Mutational analysis of a minibinder against a DUF664 domain-containing protein

Target, a DUF664 domain-containing protein from Actinomycetes: MTHRHEDAPADEAGHGSEPSADDETRAMLLAWLGSKRRHVLAQVEAMTPEDRRTARLPSGWTPLGLVQHLTVDVERFWFAHTLAGEDVDLPEGYAGWQVAAVEDGGPHDQAVLDGYRHECVHSDEVATSLDLDDPPTRPAELPYSSLHEVLLHVLVETATHAGHLDAVRELADGGQRLVLDAPTQP

Starting minibinder, 90 residues: MTLRELLRRIGIDDPEEFREIFRELLGPEPISEATRRELRSQLRRLMELAAEEPSPEERREALRRHLGYLGRSLPPSSFPTREDLEEILR

Co-folded model of the target and the binder:
Amino acid sequence: MTHRHEDAPADEAGHGSEPSADDETRAMLLAWLGSKRRHVLAQVEAMTPEDRRTARLPSGWTPLGLVQHLTVDVERFWFAHTLAGEDVDLPEGYAGWQVAAVEDGGPHDQAVLDGYRHECVHSDEVATSLDLDDPPTRPAELPYSSLHEVLLHVLVETATHAGHLDAVRELADGGQRLVLDAPTQP
Amino acid sequence: MTLRELLRRIGIDDPEEFREIFRELLGPEPISEATRRELRSQLRRLMELAAEEPSPEERREALRRHLGYLGRSLPPSSFPTREDLEEILR
Repeated sequence: MTHRHEDAPADEAGHGSEPSADDETRAMLLAWLGSKRRHVLAQVEAMTPEDRRTARLPSGWTPLGLVQHLTVDVERFWFAHTLAGEDVDLPEGYAGWQVAAVEDGGPHDQAVLDGYRHECVHSDEVATSLDLDDPPTRPAELPYSSLHEVLLHVLVETATHAGHLDAVRELADGGQRLVLDAPTQP
Repeated sequence: MTLRELLRRIGIDDPEEFREIFRELLGPEPISEATRRELRSQLRRLMELAAEEPSPEERREALRRHLGYLGRSLPPSSFPTREDLEEILR
């Protein structure tokens, strides 16, 4: 009989006391996603209010609008709406990119950035409540059939937009991201 | 297969019905010719996927979901005008 090491403490057959390979994979994906979410926020926070509202590419997005897009079209859509099946407000078409015109930049900009932080906290709550192979509650748009595929999609989109912000930041004020953050979570 | 032929396979015989479904994806400014070509290609792929569903009702619902995905993927200046959409459907 082959020996299998299973040092479950106390009670219940060990499964609750050791992370599975899937638990470790989910945690690593969430750590990388967290790293890219912080990357996005750091770049936008480093910009002036005027630069946050300036579209520098022909595709027409502004840095602040990009944060709102990530909030409502990406985080809220994939986690709260699609995976969890929650009844949430989703904008139509390009409206997720549009930030309300305001006279002051500071407090309103912070509200947009904090909205992203709050949505990301909820997304993590949804993701940690599921197994990687769990399907979305709502029918997936295109062939995403699991939390795992959604996490990869959201990670790739967030990282791609972080790269877009790097380029726009450099155009705006010459700032460059010189050191890449590694995922620090645990 | 043309986009109009794909719409008929989905069960949308009247092009005005598709324009109504697409209304939420319309933008205020014209898009470039390169963007129109890309959008036409993406719409074809999305309509082909929708047409794989077994019933007309499921095809229509799949089309609505796929257009929702398209709208969440486009940057703001890539949403076509009504005139752009007419060109794409031609």

The site combined target loops around S59, E92 and E141 with helical aromatic residues, including F77, W78, Y94 and W97. The binder engaged it mainly through helix 4 and the following loop, residues 74 to 79. All structures and binding effects were predicted by computation, and none was measured. Each step mutated the best binder so far, called the template.

The first step made the loop mutation S77N. The serine had rested against target S59 and hydrogen-bonded to its backbone. The variant was predicted to gain affinity and became the template. N77 kept the backbone pairing with target S59, hydrogen-bonded to the P58 backbone and contacted G60, suggesting that the longer amide fitted this target loop more fully.

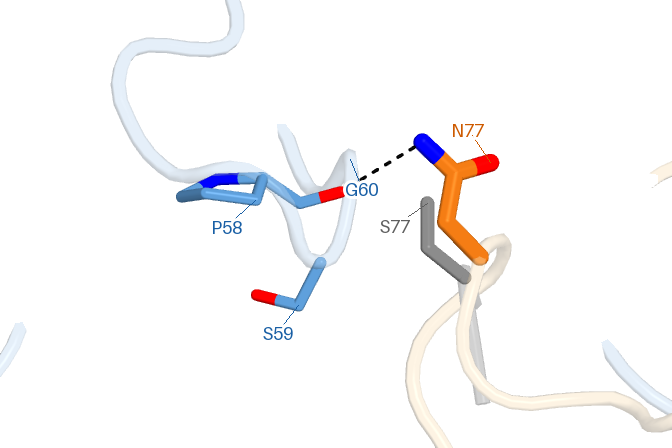
S77N beside target P58, S59 and G60, with the old side chain gray, the new one orange and target residues blue. In every panel, a dashed line is a polar contact in that particular model; the description keeps to bonds found in a majority of the models.

Step 2 introduced L46I/P75L/P76V/F79V. L46 in helix 3 had no stable contact, while P75 touched target S59 and W97, P76 touched G60, W61 and W97, and F79 touched G93 and Y94. This combination greatly worsened predicted binding. No reliable complex emerged, possibly because removing both prolines loosened the binding loop.

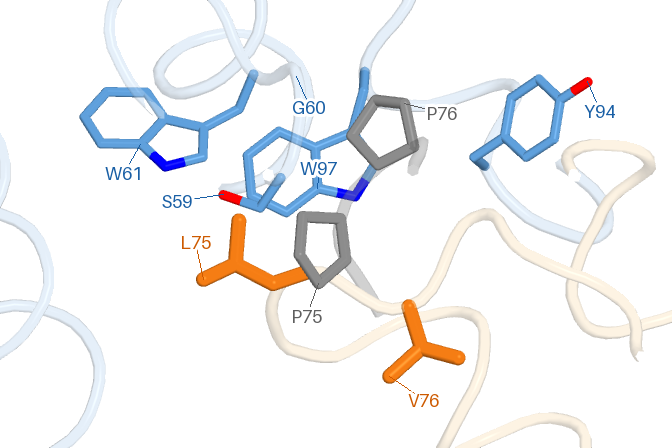
P76V/P75L overlaid on the template's pose, with target S59, G60, W61 and W97.

Step 3 made E24R/P75V/F79W. E24 in helix 2 lay near the like-charged target E92, and P75 and F79 touched target W97 and Y94, respectively. This binder was modelled to bind far more weakly than the template. R24 formed a salt bridge with target E92 and W79 reached W97, but V75 only grazed W97, and binder N77 lost its backbone pairing with S59. Poorer seating of the loop may have outweighed the gains.

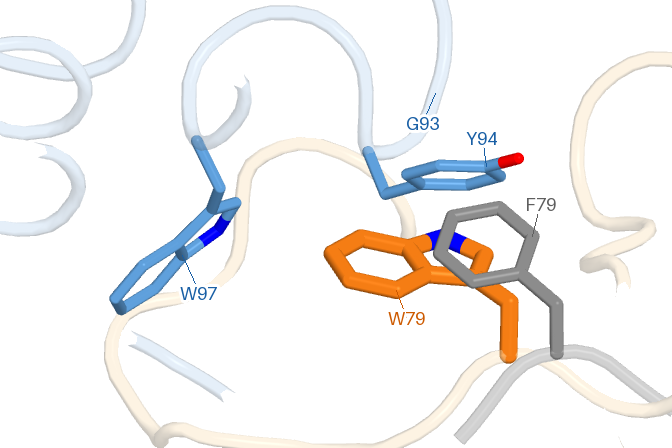
F79W with target G93, Y94 and W97.

Step 4 combined E24P/H66Y/P75Y/F79Y, revisiting those positions and adding H66 in helix 4, which had brushed target E141. Relative to the template, the variant was predicted to bind better, and all four mutations were carried forward. Y75 added contacts with target W61 and H161, Y79 hydrogen-bonded to the G93 backbone, and Y66 lay against E141 and L142. P24 removed the negative charge near target E92. Broader aromatic packing and reduced repulsion plausibly helped, although no mutation was isolated.

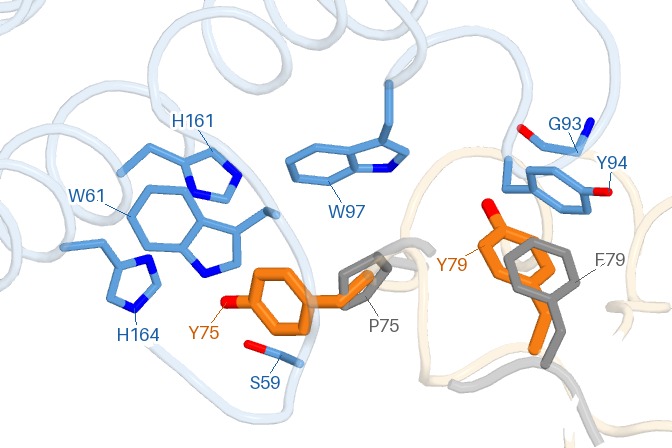
P75Y/F79Y with target W61, G93, Y94, W97 and H161.

Step 5 introduced R65K/Y69F/P76M/Y79K. In helix 4, R65 had contacted target P139 through E141, and Y69 sat among W78, E141, L142 and H153. P76 and Y79 touched target W61 and Y94, respectively. The variant was predicted to lose much of its affinity and could not be placed reliably. Replacing rings in the loop with flexible chains may have removed a fitted surface.

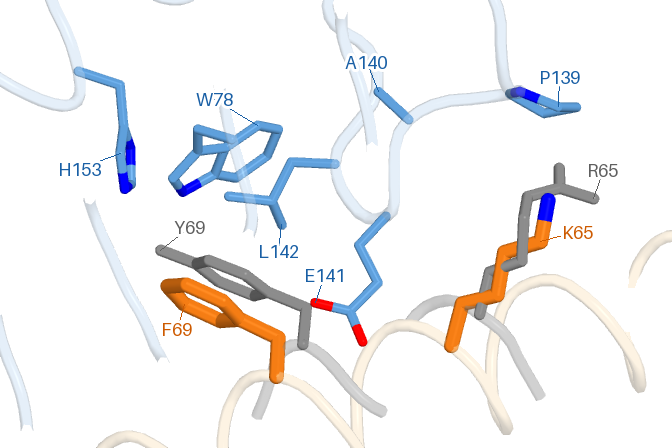
Y69F/R65K with target W78, P139, E141, L142 and H153.

Step 6 made R23W/R65E/Y66W/Y69F. R23 in helix 2 had formed a salt bridge with target E92, and the other three residues all touched E141. These mutations worsened computed binding. W23 merely brushed target E92, E65 placed a like charge beside E141, and binder R72 lost its salt bridge to E141. Since W66 and F69 retained most of their packing, poorer charge matching was the likelier cause.

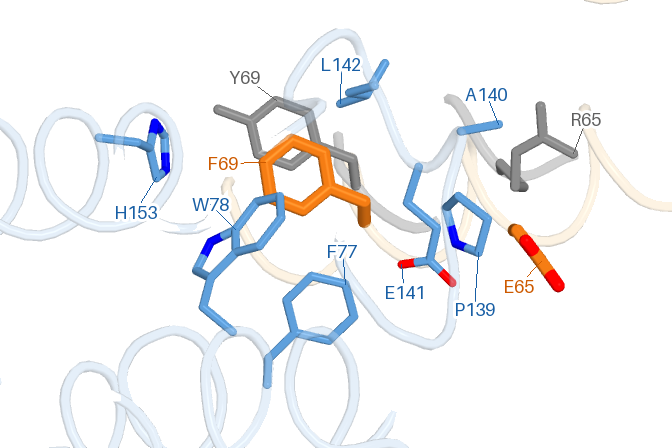
Y69F/R65E with target W78, P139, E141, L142 and H153.

Step 7 changed the loop with L74Y/Y75F/P76D/Y79L. The L74 backbone had hydrogen-bonded to target W97, Y75 and P76 lay against W61 and W97, and Y79 met G93 and Y94. On evaluation, this binder was expected to bind far more weakly than the template. Its position was unresolved, but a charged aspartate against the target tryptophans was one plausible liability.

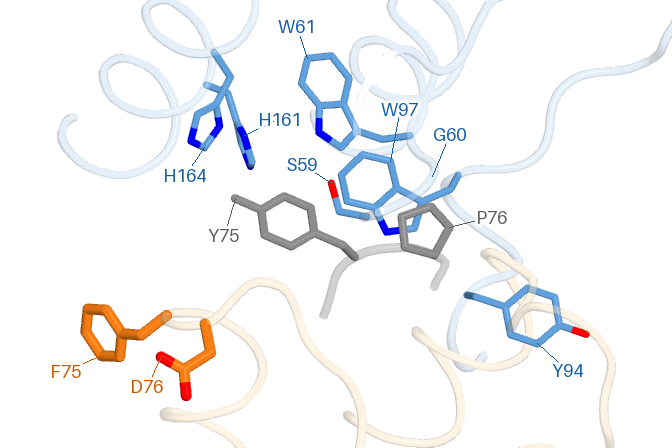
Y75F/P76D overlaid on the template's pose, with target G60, W61, W97 and H161.

Step 8 made P24H/L46V/Y75M. P24 had grazed target E92 and G93, L46 had grazed L142, and Y75 contacted S59, W61, W97 and H161. Relative to the template, the variant was predicted to bind worse. H24 rested on target E92, but V46 made no stable contact, M75 missed H161, and binder R65 left P139. Methionine may have filled the space at position 75 less well than a ring.

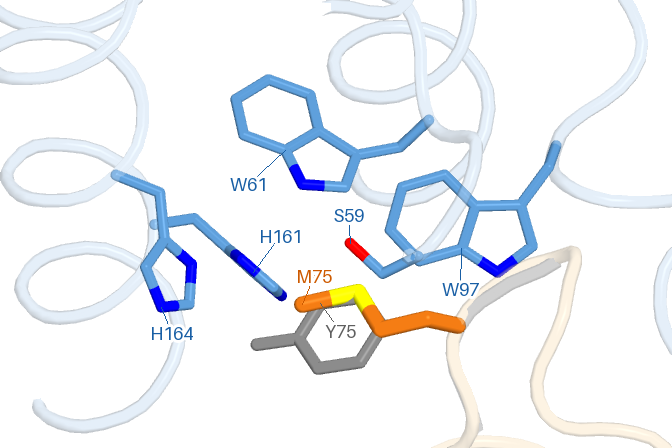
Y75M with target S59, W61, W97 and H161.

Step 9 placed A34R/Q42I/L46I in helix 3. Of the original residues, only L46 reached the target, lightly, at L142. The variant was predicted to gain affinity and became the template. None of the new side chains made a stable target contact. Elsewhere, binder Y79 gained packing and a hydrogen bond with target W97, while Y66 left E141. The contacts did not clearly explain the gain, which may have arisen indirectly through the binder's fold.

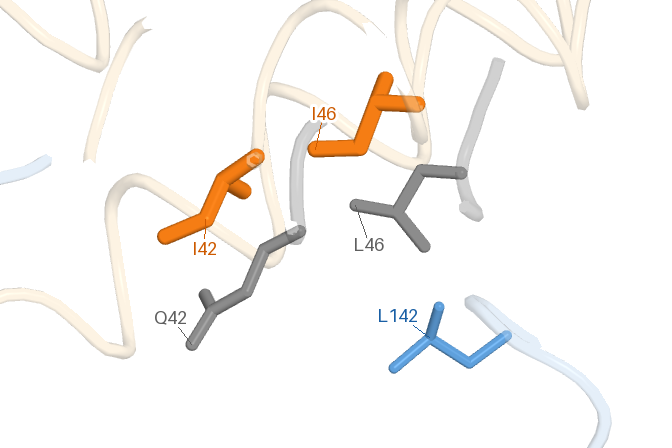
L46I/Q42I with target L142.

Step 10 introduced R65K/Y75F/Y79F. R65 had touched target P139 and E141, Y75 lay against the tryptophans and H161, and Y79 hydrogen-bonded to G93 and W97. Together, these mutations worsened predicted binding. F75 kept the same partners, but K65 lost target P139, and F79 retained only its packing on G93 and Y94. The losses pointed to position 65 or 79 more than to 75.

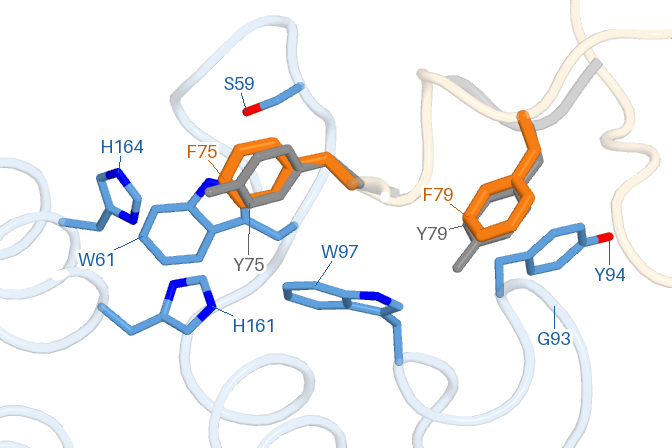
Y75F/Y79F with target W61, G93, Y94, W97 and H161.

Step 11 made P28A/R65K/N77D/Y79F. The loop residue P28 had touched target Y94, R65 met P139 and E141, N77 followed P58 through G60, and Y79 bonded to G93 and W97. This binder was computed to bind far more weakly than the template. No dependable arrangement was found, leaving the cause open. Unlike asparagine, however, a charged aspartate side chain cannot donate a hydrogen bond to a backbone carbonyl.

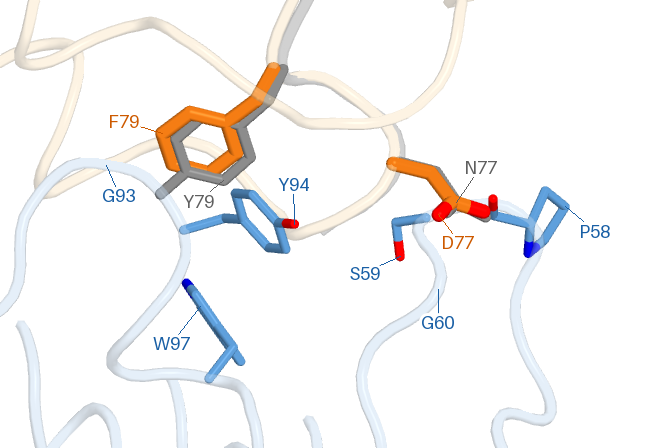
Y79F/N77D with target P58, S59, G93, Y94 and W97.

Step 12 combined P24H/R65H/Y69W/P76Y. P24 and R65 had touched target E92 and P139, respectively, Y69 sat among W78, L142 and H153, and P76 met G60, W61 and W97. Relative to the template, predicted binding was far worse. The binder shifted, with W69 now against target F77, W78 and P143, and Y76 against Y94. Binder R72 lost its salt bridge and N77 its backbone pairing, suggesting that the larger rings did not fit the original arrangement.

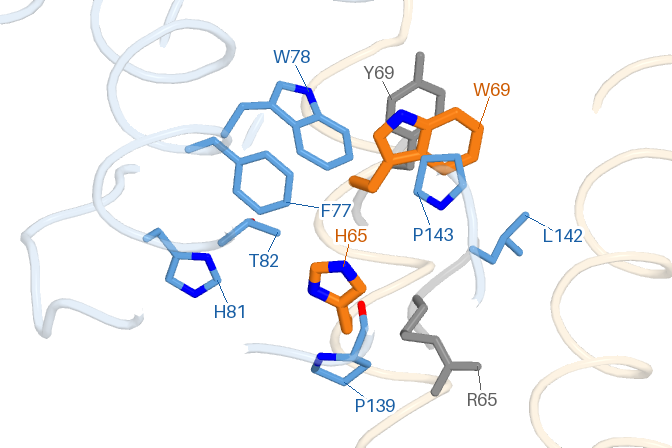
Y69W/R65H with target F77, W78, T82, P139 and P143.

Step 13 introduced Y66L/Y69R/R72I/N77G. Both tyrosines had touched target L142, R72 contacted target D73 and F77 and formed a salt bridge with E141, and binder N77 paired with S59. The variant was predicted to lose affinity heavily, and no credible complex formed. Likely costs included a charge in the largely hydrophobic site of binder Y69 and removal of the salt bridge.

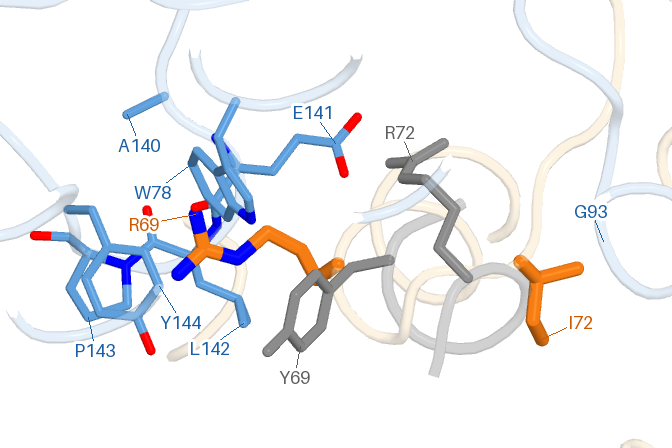
R72I/Y69R overlaid on the template's pose, with target W78, E141 and L142.

Step 14 made A51L at a helix 3 position with no stable target contact. The mutation left predicted binding about the same, and the template was retained. L51 also stayed clear of the target. The hydrogen bond from binder Y79 to target W97 disappeared, suggesting that this bond contributed little.

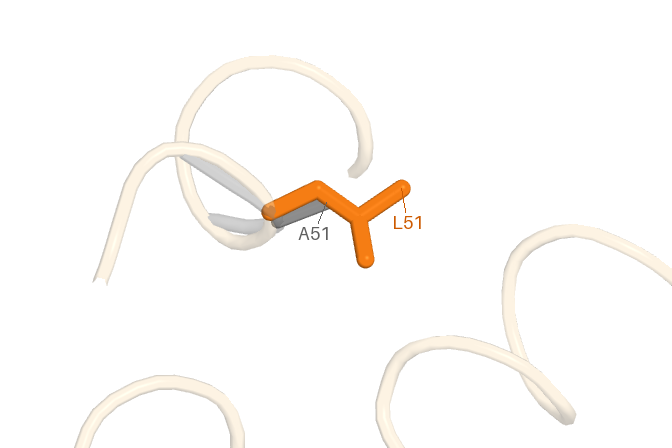
A51L, with no target residue near enough to be drawn.

Step 15 made I10L/P24E/N77S/Y79F. I10 in helix 1 lay outside the interface, P24 touched target E92, and N77 and Y79 bonded to the target backbone. On evaluation, this binder was expected to bind far more weakly than the template. S77 kept its hydrogen bonds but lost target G60, F79 lost its bonds to G93 and W97, and E24 only grazed G93. These three reversions probably undid earlier gains, despite a new hydrogen bond from binder Y75 to target H164.

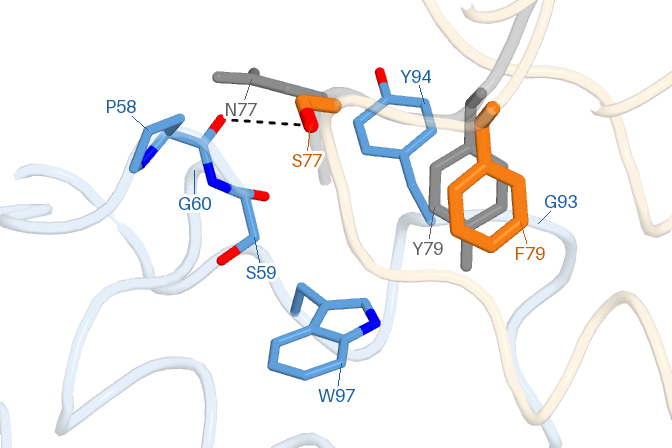
N77S/Y79F with target P58, S59, G60, G93 and W97.

Step 16 introduced Y69F alone. The tyrosine had lain against target W78, L142 and H153, with a hydrogen bond to H153 and a backbone hydrogen bond to E141. Relative to the template, the variant was predicted to bind about equally and was not adopted. F69 kept the packing without those bonds, and binder Y79 again lost its bond to target W97. The ring therefore appeared to matter more than the hydroxyl at position 69.

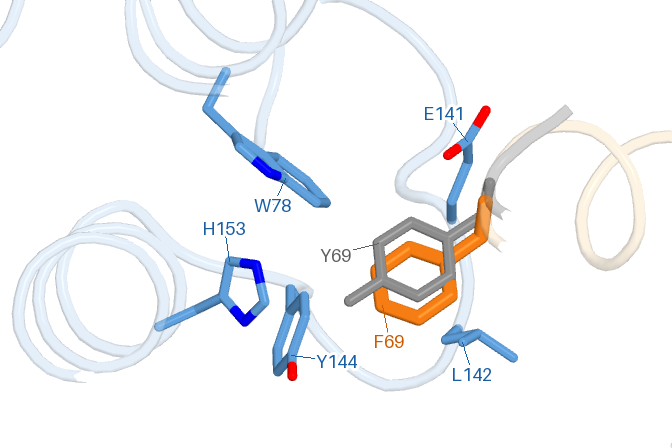
Y69F with target W78, E141, L142 and H153.

Step 17 combined R65K/P76G/Y79I. R65 had touched target P139 and E141, P76 met G60, W61 and W97, and Y79 contacted G93, Y94 and W97. The variant was predicted to suffer a large loss of affinity and had no trustworthy placement. Glycine may have loosened the loop, while isoleucine offered neither an aromatic face nor a hydroxyl.

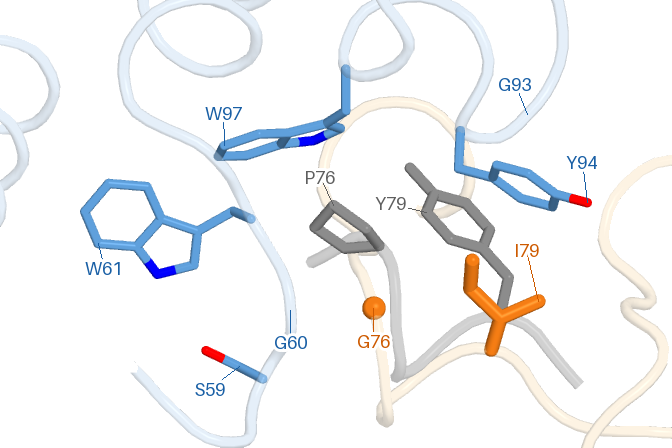
P76G/Y79I with target G60, W61, G93, Y94 and W97.

The best design was the template from step 9: MTLRELLRRIGIDDPEEFREIFRPLLGPEPISERTRRELRSILRRIMELAAEEPSPEERREALRRYLGYLGRSLYPNSYPTREDLEEILR

It carried E24P/A34R/Q42I/L46I/H66Y/P75Y/S77N/F79Y and was predicted to bind far better than the starting binder, with a confidently modelled interface.

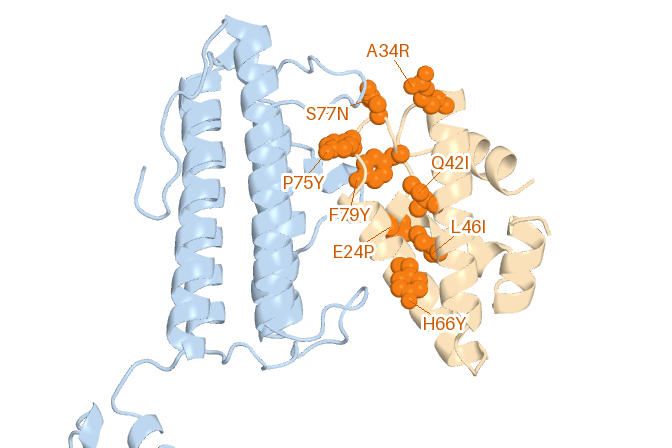
The final complex, with the target pale blue, the binder pale orange and side chains that differ from the start as orange spheres.

Overall, the predictions favored a binder loop with an aromatic ring at 75 against target W61, W97 and H161, proline at 76 against the same tryptophans, asparagine at 77 along P58 through G60, and tyrosine at 79 bonded to the G93 backbone. In helix 4, they favored tyrosine or phenylalanine at 69 against target W78, L142 and H153, supported by Y66 on L142 and by R65 and R72 near E141. Beside target E92, they favored R23 and an uncharged P24.

Of these preferences, only those at 69 and 77 rested on single mutations, and the rest were inferred from combinations. Every variant that replaced binder P76, R65 or Y79 had weaker predicted binding, always alongside other changes. With that caveat, the predictions favored avoiding acidic residues near target E92 and E141, charged or oversized side chains at binder positions 69 and 76, and added flexibility in the binding loop.